# Designing a nanobody against 6-carboxy-5,6,7,8-tetrahydropterin synthase

The target is bacterial 6-carboxy-5,6,7,8-tetrahydropterin synthase: MSYTIKIRQRFSAAHFLRSYKGKCESIHGHNYIVEVCLRGDKLKKIGLLYDFNEVKEAIKKILPDHQLLNKTLSFNPTCENLARYFYDKLKKNYPVTKVTVWETLDTGAEYEE

The starting nanobody, numbered sequentially rather than by an antibody scheme, is: QVQLQESGGGLVQAGGSLRLSCAGSGRTSEIFLMAWFRQAPGKEREFVSSILVSNDYTVYRDSVKGRFTIARDNAANAVYLQMNSLKPEDTAVYYCAAFLDNGNSFYWGQGTQVTVSS

Predicted structure:
Amino acid sequence: MSYTIKIRQRFSAAHFLRSYKGKCESIHGHNYIVEVCLRGDKLKKIGLLYDFNEVKEAIKKILPDHQLLNKTLSFNPTCENLARYFYDKLKKNYPVTKVTVWETLDTGAEYEE
Amino acid sequence: QVQLQESGGGLVQAGGSLRLSCAGSGRTSEIFLMAWFRQAPGKEREFVSSILVSNDYTVYRDSVKGRFTIARDNAANAVYLQMNSLKPEDTAVYYCAAFLDNGNSFYWGQGTQVTVSS
Repeated sequence: MSYTIKIRQRFSAAHFLRSYKGKCESIHGHNYIVEVCLRGDKLKKIGLLYDFNEVKEAIKKILPDHQLLNKTLSFNPTCENLARYFYDKLKKNYPVTKVTVWETLDTGAEYEE
Repeated sequence: QVQLQESGGGLVQAGGSLRLSCAGSGRTSEIFLMAWFRQAPGKEREFVSSILVSNDYTVYRDSVKGRFTIARDNAANAVYLQMNSLKPEDTAVYYCAAFLDNGNSFYWGQGTQVTVSS
């Protein structure tokens, strides 16, 4: 028996696209939605697995908000790569099971282990 | 909503210079990215340059790098495109664009014509 809590956060960022020759060809802005799932077996005495505000703050600290992702990150900032990146960053301190990144309301990617 | 108004277009001879301006009104405090695009007759709209509001980081299309400079004026809620060493292939309608927090797409200006004669 286990509990899963889910936290969604938004961030806004830009990224550029390059041609196969590496030339900058366009720029896109996105309002991303990041959903983080934490799993645990035991609730605290007050009935919480984690304090949502504490977890939201931890997530907010790792989000590349209002940044150019190609400069800030060392990898191509696809939804797939962002999902894994956030998973790896949060897993260090939290029992993360899944991270989902939406670049629009309709399209996204998720990473789980 | 954001409204964007371009100015500064016109006719110039090759090798000349023009400075485009784009003034924003409305929800301008929510803008996090401003950009210039251009569209030549019979061609698709193409990226020219952008500036990130948070730190003024700039990106340029390779064909204009070194010739064009984008800059922003916080006090005026404006972005500028300084275009030097203009070439006939720079002839296009130039559009200012802005992307907002919680927006789903760019907001566009009406465009300003730049014509570079040989």

All structures and binding effects here are computational predictions, not laboratory measurements.

## The binder's loops and the target's H66–L68 stretch

If the first step, L52Y/G103D, is applied to the starting design, our baseline, predicted binding is far poorer. The binder's L52, in CDR2, lies against target Q67 and L68, while its G103, in CDR3, makes a backbone hydrogen bond to target N31. The variant cannot be placed reliably. Both new side chains are larger, so either might crowd the interface.

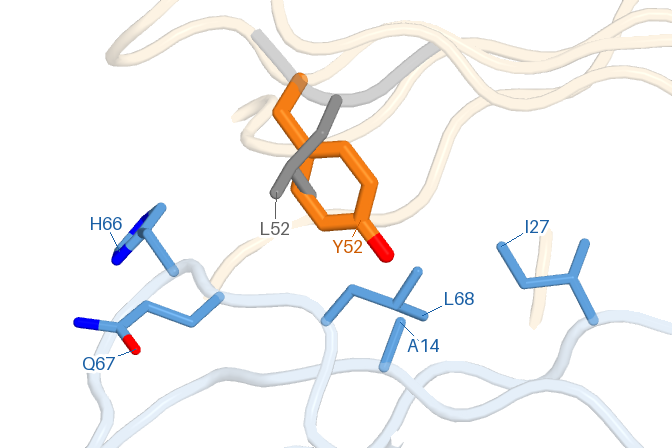
L52Y near target Q67 and L68, with the old side chain gray, the new one orange and target residues blue. The close-ups each come from a single predicted structure, whose polar contacts are dashed; a bond that most other predictions lack is treated as absent in the text.

With L52Y/L100Y, the predicted result is much weaker binding. The binder's L100 also bonds to target N31 through its backbone, and again no dependable pose emerges. Suspicion falls on the shared tyrosine at 52, though it is never tested alone.

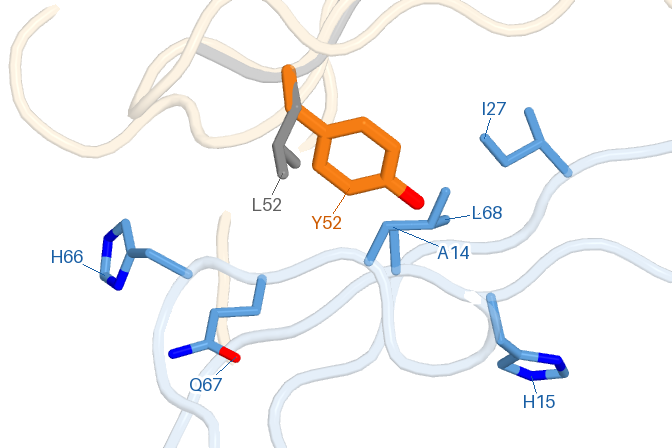
L52Y near target H66, Q67 and L68, with the variant laid onto the earlier design's pose.

The F32L/N102G variant looks about equal to the baseline in the prediction, and is not kept. At binder position 32, in CDR1, leucine retains the phenylalanine's contacts with target S12, A13 and H66 but loses A14. Glycine at 102 gives up a hydrogen bond to target R10 while keeping the backbone bond to target N31. Neither the ring nor the R10 bond seems essential.

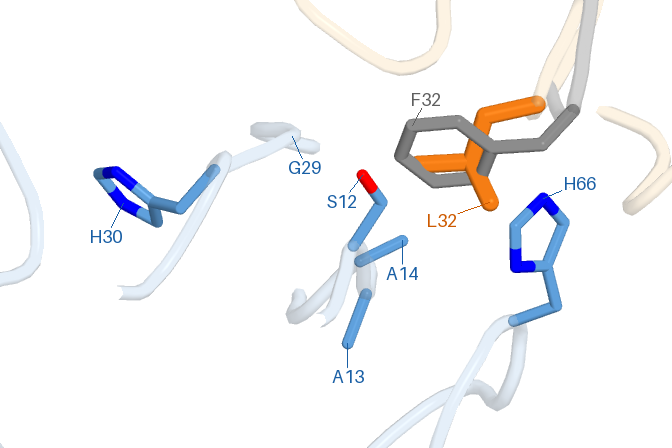
F32L beside target S12, A13, A14 and H66.

Against the target, F32L/S50D makes for a far worse predicted binder, with no trustworthy pose. The binder's S50, in CDR2, rests on target I27. Since F32L was tolerated in the previous pair, aspartate is the likelier problem: burying a charge against a hydrophobic side chain is costly.

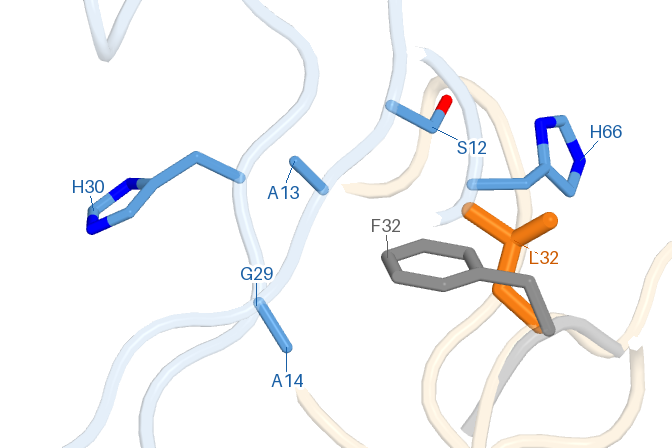
F32L near target S12, A13 and H66, with the variant laid onto the earlier design's pose.

## CDR3 along target N31, and the CDR2 edge

If L100N/N102Y is made, binding is predicted to improve, and this becomes the baseline. The binder's N100 keeps the backbone bond to target N31. Its Y102 only grazes target R10 and N31, where asparagine bonded to both, but its D101 gains a backbone bond to R10. The loop may sit better along the target's strands, although neither change can be credited alone.

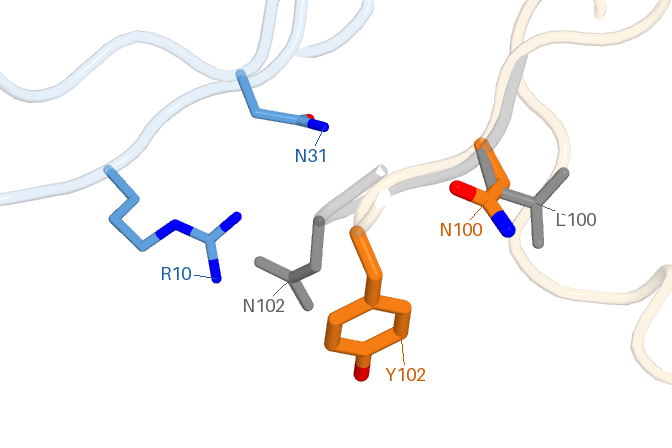
L100N and N102Y beside target R10 and N31.

For Y57L, predicted binding stays about the same. Leucine at this CDR2 position meets target L68 and K71 just as tyrosine does, and the binder's framework F37 picks up a contact with target I27. Nonpolar contact appears sufficient at 57, but the baseline keeps its tyrosine.

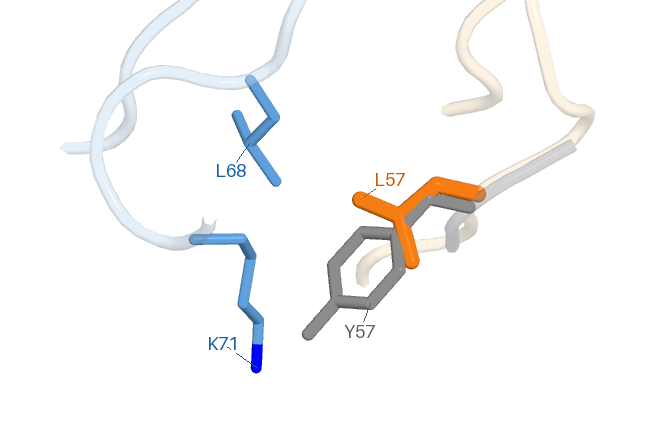
Y57L beside target L68 and K71.

The L52N/F106I variant looks far worse than the baseline in the model and has no well-defined pose. Asparagine puts a polar amide where the binder's leucine met target Q67 and L68, while isoleucine removes a CDR3 ring that brushed target I27. Either could weaken hydrophobic contact.

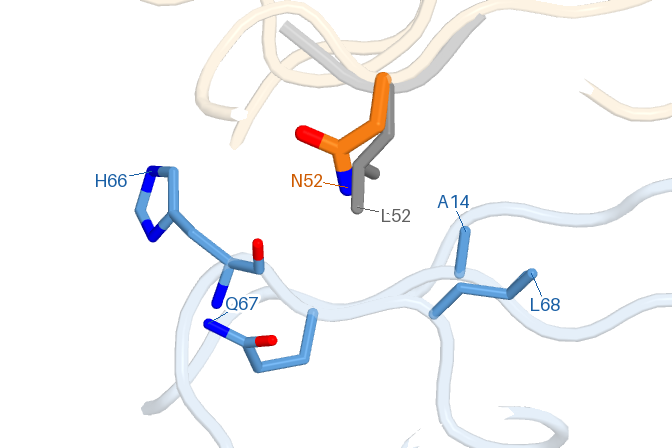
L52N near target Q67 and L68, with the variant laid onto the earlier design's pose.

D101T/G103A makes for a better predicted binder, and both changes join the baseline. The binder's T101 loses the aspartate's hydrogen bonds to target S12 and H66, yet retains the backbone bonds to target R10 and N31. Its A103 also keeps the backbone bond to N31. Losing bonds does not explain a gain. Perhaps shedding a charge lowers the cost of displacing water, or alanine steadies the loop.

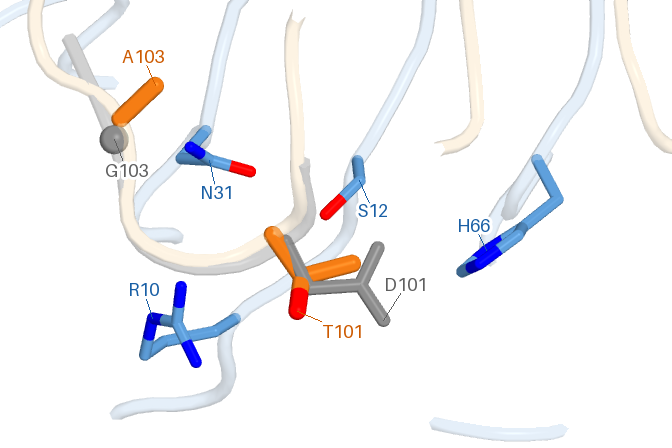
D101T and G103A near target R10, S12, N31 and H66.

If Y57L/N100L is made, binding is expected to be poorer. The binder's L57 still meets target L68 and K71, and its L100 still bonds to target N31, but its T101 loses the backbone bond to target R10. Because Y57L was neutral on an earlier baseline, the return to leucine at 100 is the likelier cause, possibly through a shift in the loop.

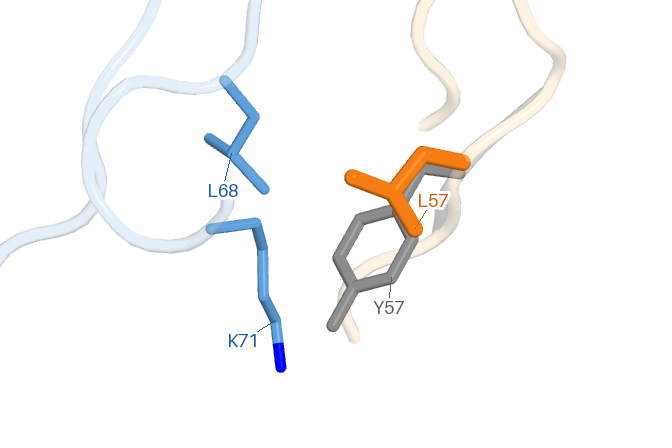
Y57L beside target L68 and K71.

With Y102R, predicted binding drops sharply and the model finds no reliable pose. The binder's Y102 makes only light contact with target N31, so little direct contact is at stake. Arginine may instead be repelled by the nearby target R10, which would fit the tolerance of uncharged asparagine, glycine and tyrosine here.

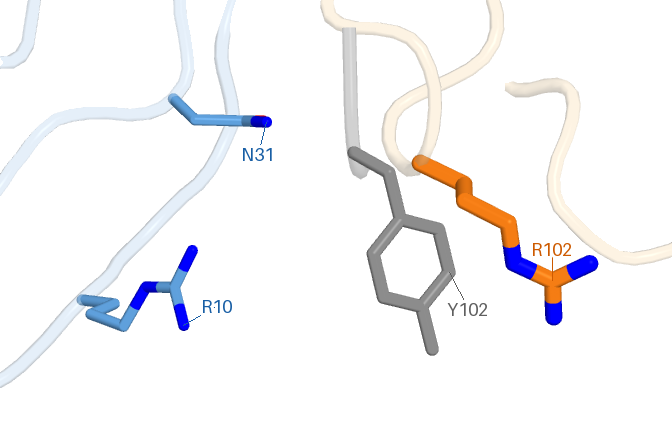
Y102R near target R10 and N31.

The Y102W/A103Y variant looks like a much worse binder in the prediction, which leaves its placement unresolved. Both changes add bulk beside target N31, which the binder's Y102 skims and its A103 holds by a backbone bond. Large rings may keep the backbone from approaching closely enough.

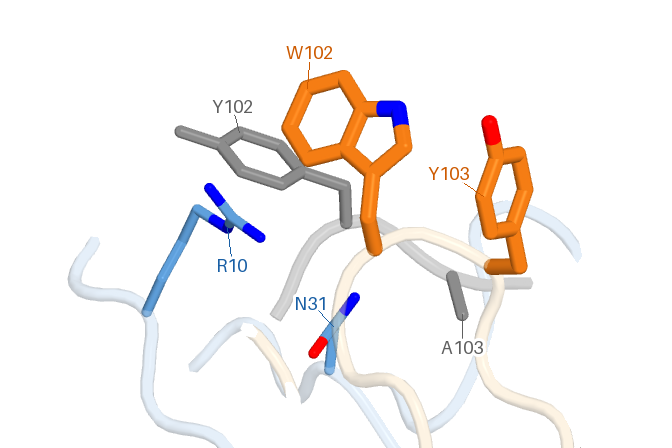
Y102W and A103Y near target R10 and N31.

## Around target F16, I27 and the A13–N31 surface

Against the target, V59I makes for a far worse predicted binder, without a credible pose. The binder's V59, in CDR2, lies at the edge of contact with target F16 and L68. Isoleucine adds just a methylene group, so space may be tight, but such light contacts do not explain so large an effect.

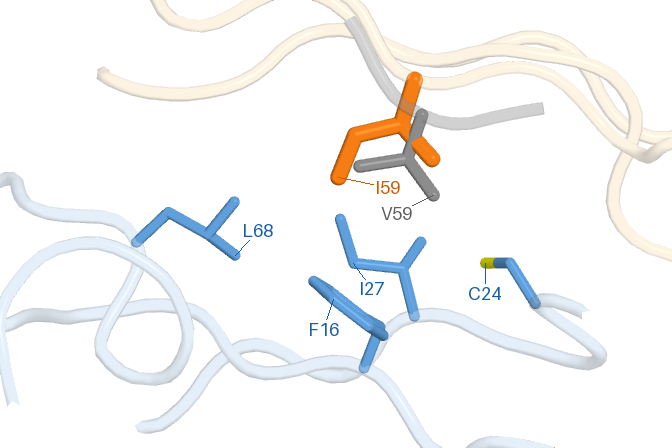
V59I near target F16 and L68.

If F32M/N104D is made, predicted binding is far poorer. The binder's M32 adds target A14 and H66 to the existing contacts with S12 and A13. Its D104, in CDR3, meets target N31, whereas asparagine grazed target L105, and its T101 now touches target S12. However, the binder's L33 loses target A14, and the backbone bonds from binder N100 to target N31 and from binder T101 to target R10 disappear. The new contacts apparently cannot compensate.

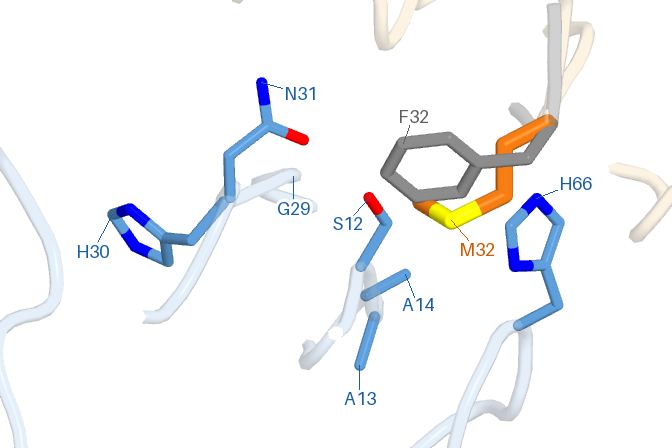
F32M beside target S12, A13, A14 and H66.

For S54Y/F99S, the model gives much weaker binding. The binder's S54, in CDR2, hydrogen-bonds to the backbone of target H66, whereas tyrosine merely leans on that residue. In CDR3, F99 covers target G29 and H30, while serine scarcely reaches G29. The binder's F32 gains contact with G29, but its T101 loses the backbone bond to target N31. Both changes remove plausible anchors.

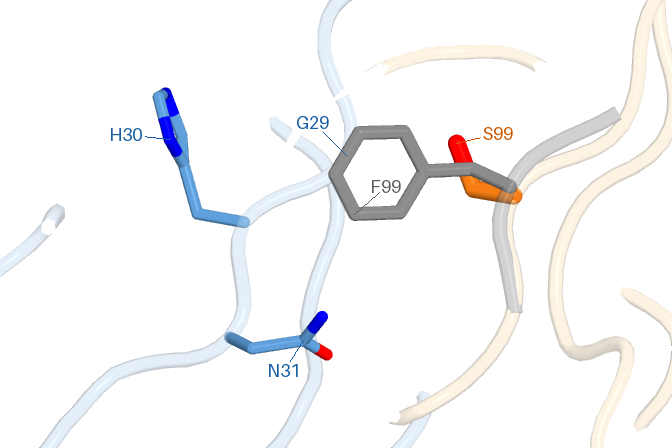
F99S beside target G29, H30 and N31.

The N104T variant looks like a better binder in the prediction and becomes the baseline. The binder's asparagine only brushed target L105, and threonine has no persistent target contact. The gain belongs to this change, but contacts do not explain it. Threonine's branched side chain may favor a useful CDR3 shape.

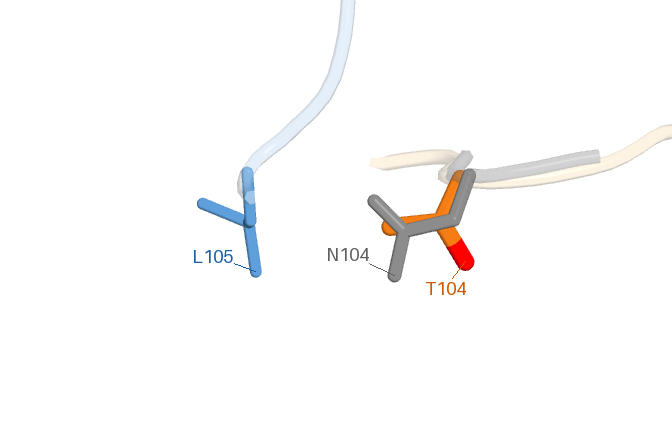
N104T near target L105.

S50F/F106V makes for a far worse predicted binder, with no settled pose. In the baseline, the binder's S50 and F106 both lie against target I27. Phenylalanine may overfill the space at 50, while valine may leave a gap at 106.

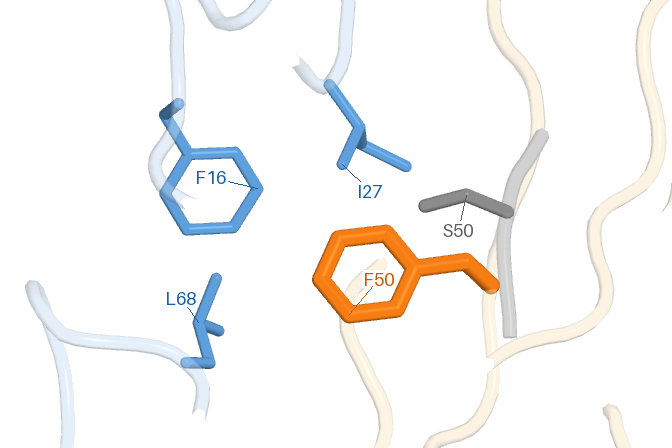
S50F near target F16, I27 and L68.

If S54E/T101P is made, binding is expected to be far poorer, and no convincing pose is found. Glutamate replaces the binder's short hydroxyl-bearing side chain that bonds to the backbone of target H66. Proline stiffens CDR3 and lacks a backbone NH, so it could disrupt the bond between binder position 101 and target N31.

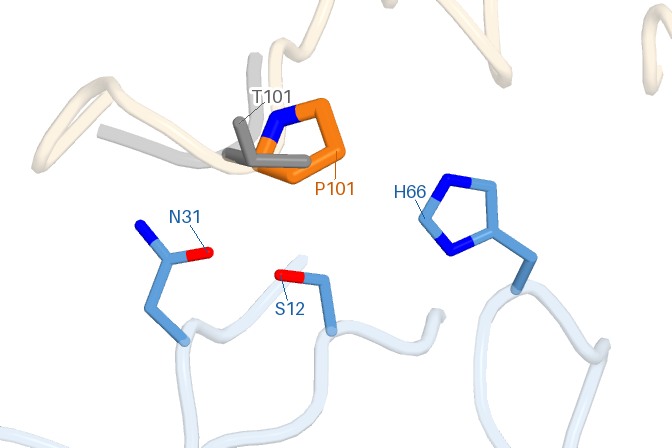
T101P near target S12, N31 and H66.

## What the target wants from a binder

The best design carries L100N/D101T/N102Y/G103A/N104T, all in CDR3. It is predicted to bind far better than the start, with moderate confidence in the interface.

Its sequence is: QVQLQESGGGLVQAGGSLRLSCAGSGRTSEIFLMAWFRQAPGKEREFVSSILVSNDYTVYRDSVKGRFTIARDNAANAVYLQMNSLKPEDTAVYYCAAFNTYATSFYWGQGTQVTVSS

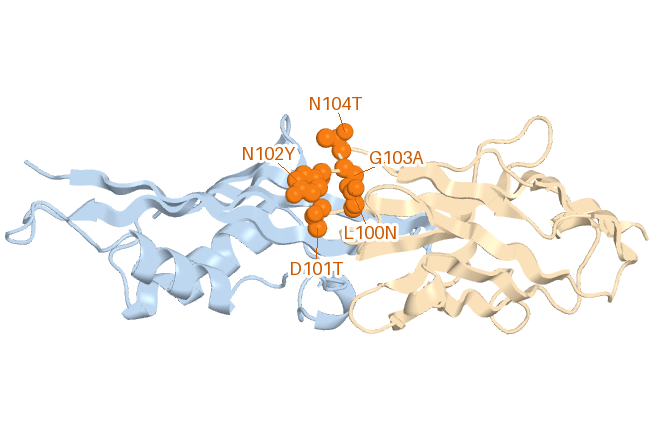
The final complex, with the target pale blue, the binder pale orange and side chains that differ from the start as orange spheres.

The predictions favor a CDR3 whose backbone bonds to target N31, here through binder N100, T101 and A103. They prefer an uncharged loop, with small residues at 101 and 103, tyrosine over arginine at 102, and threonine at 104.

Around that loop, they favor keeping a largely hydrophobic surface. The binder's F99 covers target G29 and H30, and its F32 meets target S12, A13 and H66. Target I27 is surrounded by binder L33, F47, S50 and F106, with the framework F47 also spanning target C24 to S26 and the framework D62 meeting target K23. In CDR2, L52 and Y57 share target L68, while the small S54 bonds to the backbone of target H66. Leucine appears acceptable at binder positions 32 and 57.

The clearest changes to avoid in the binder are arginine at 102 and isoleucine at 59, each predicted to be very damaging alone. Paired changes also argue, less firmly, against bulk or charge at 50, 54 and 103, replacing L52, shrinking F99 or F106, proline at 101 and aspartate at 104.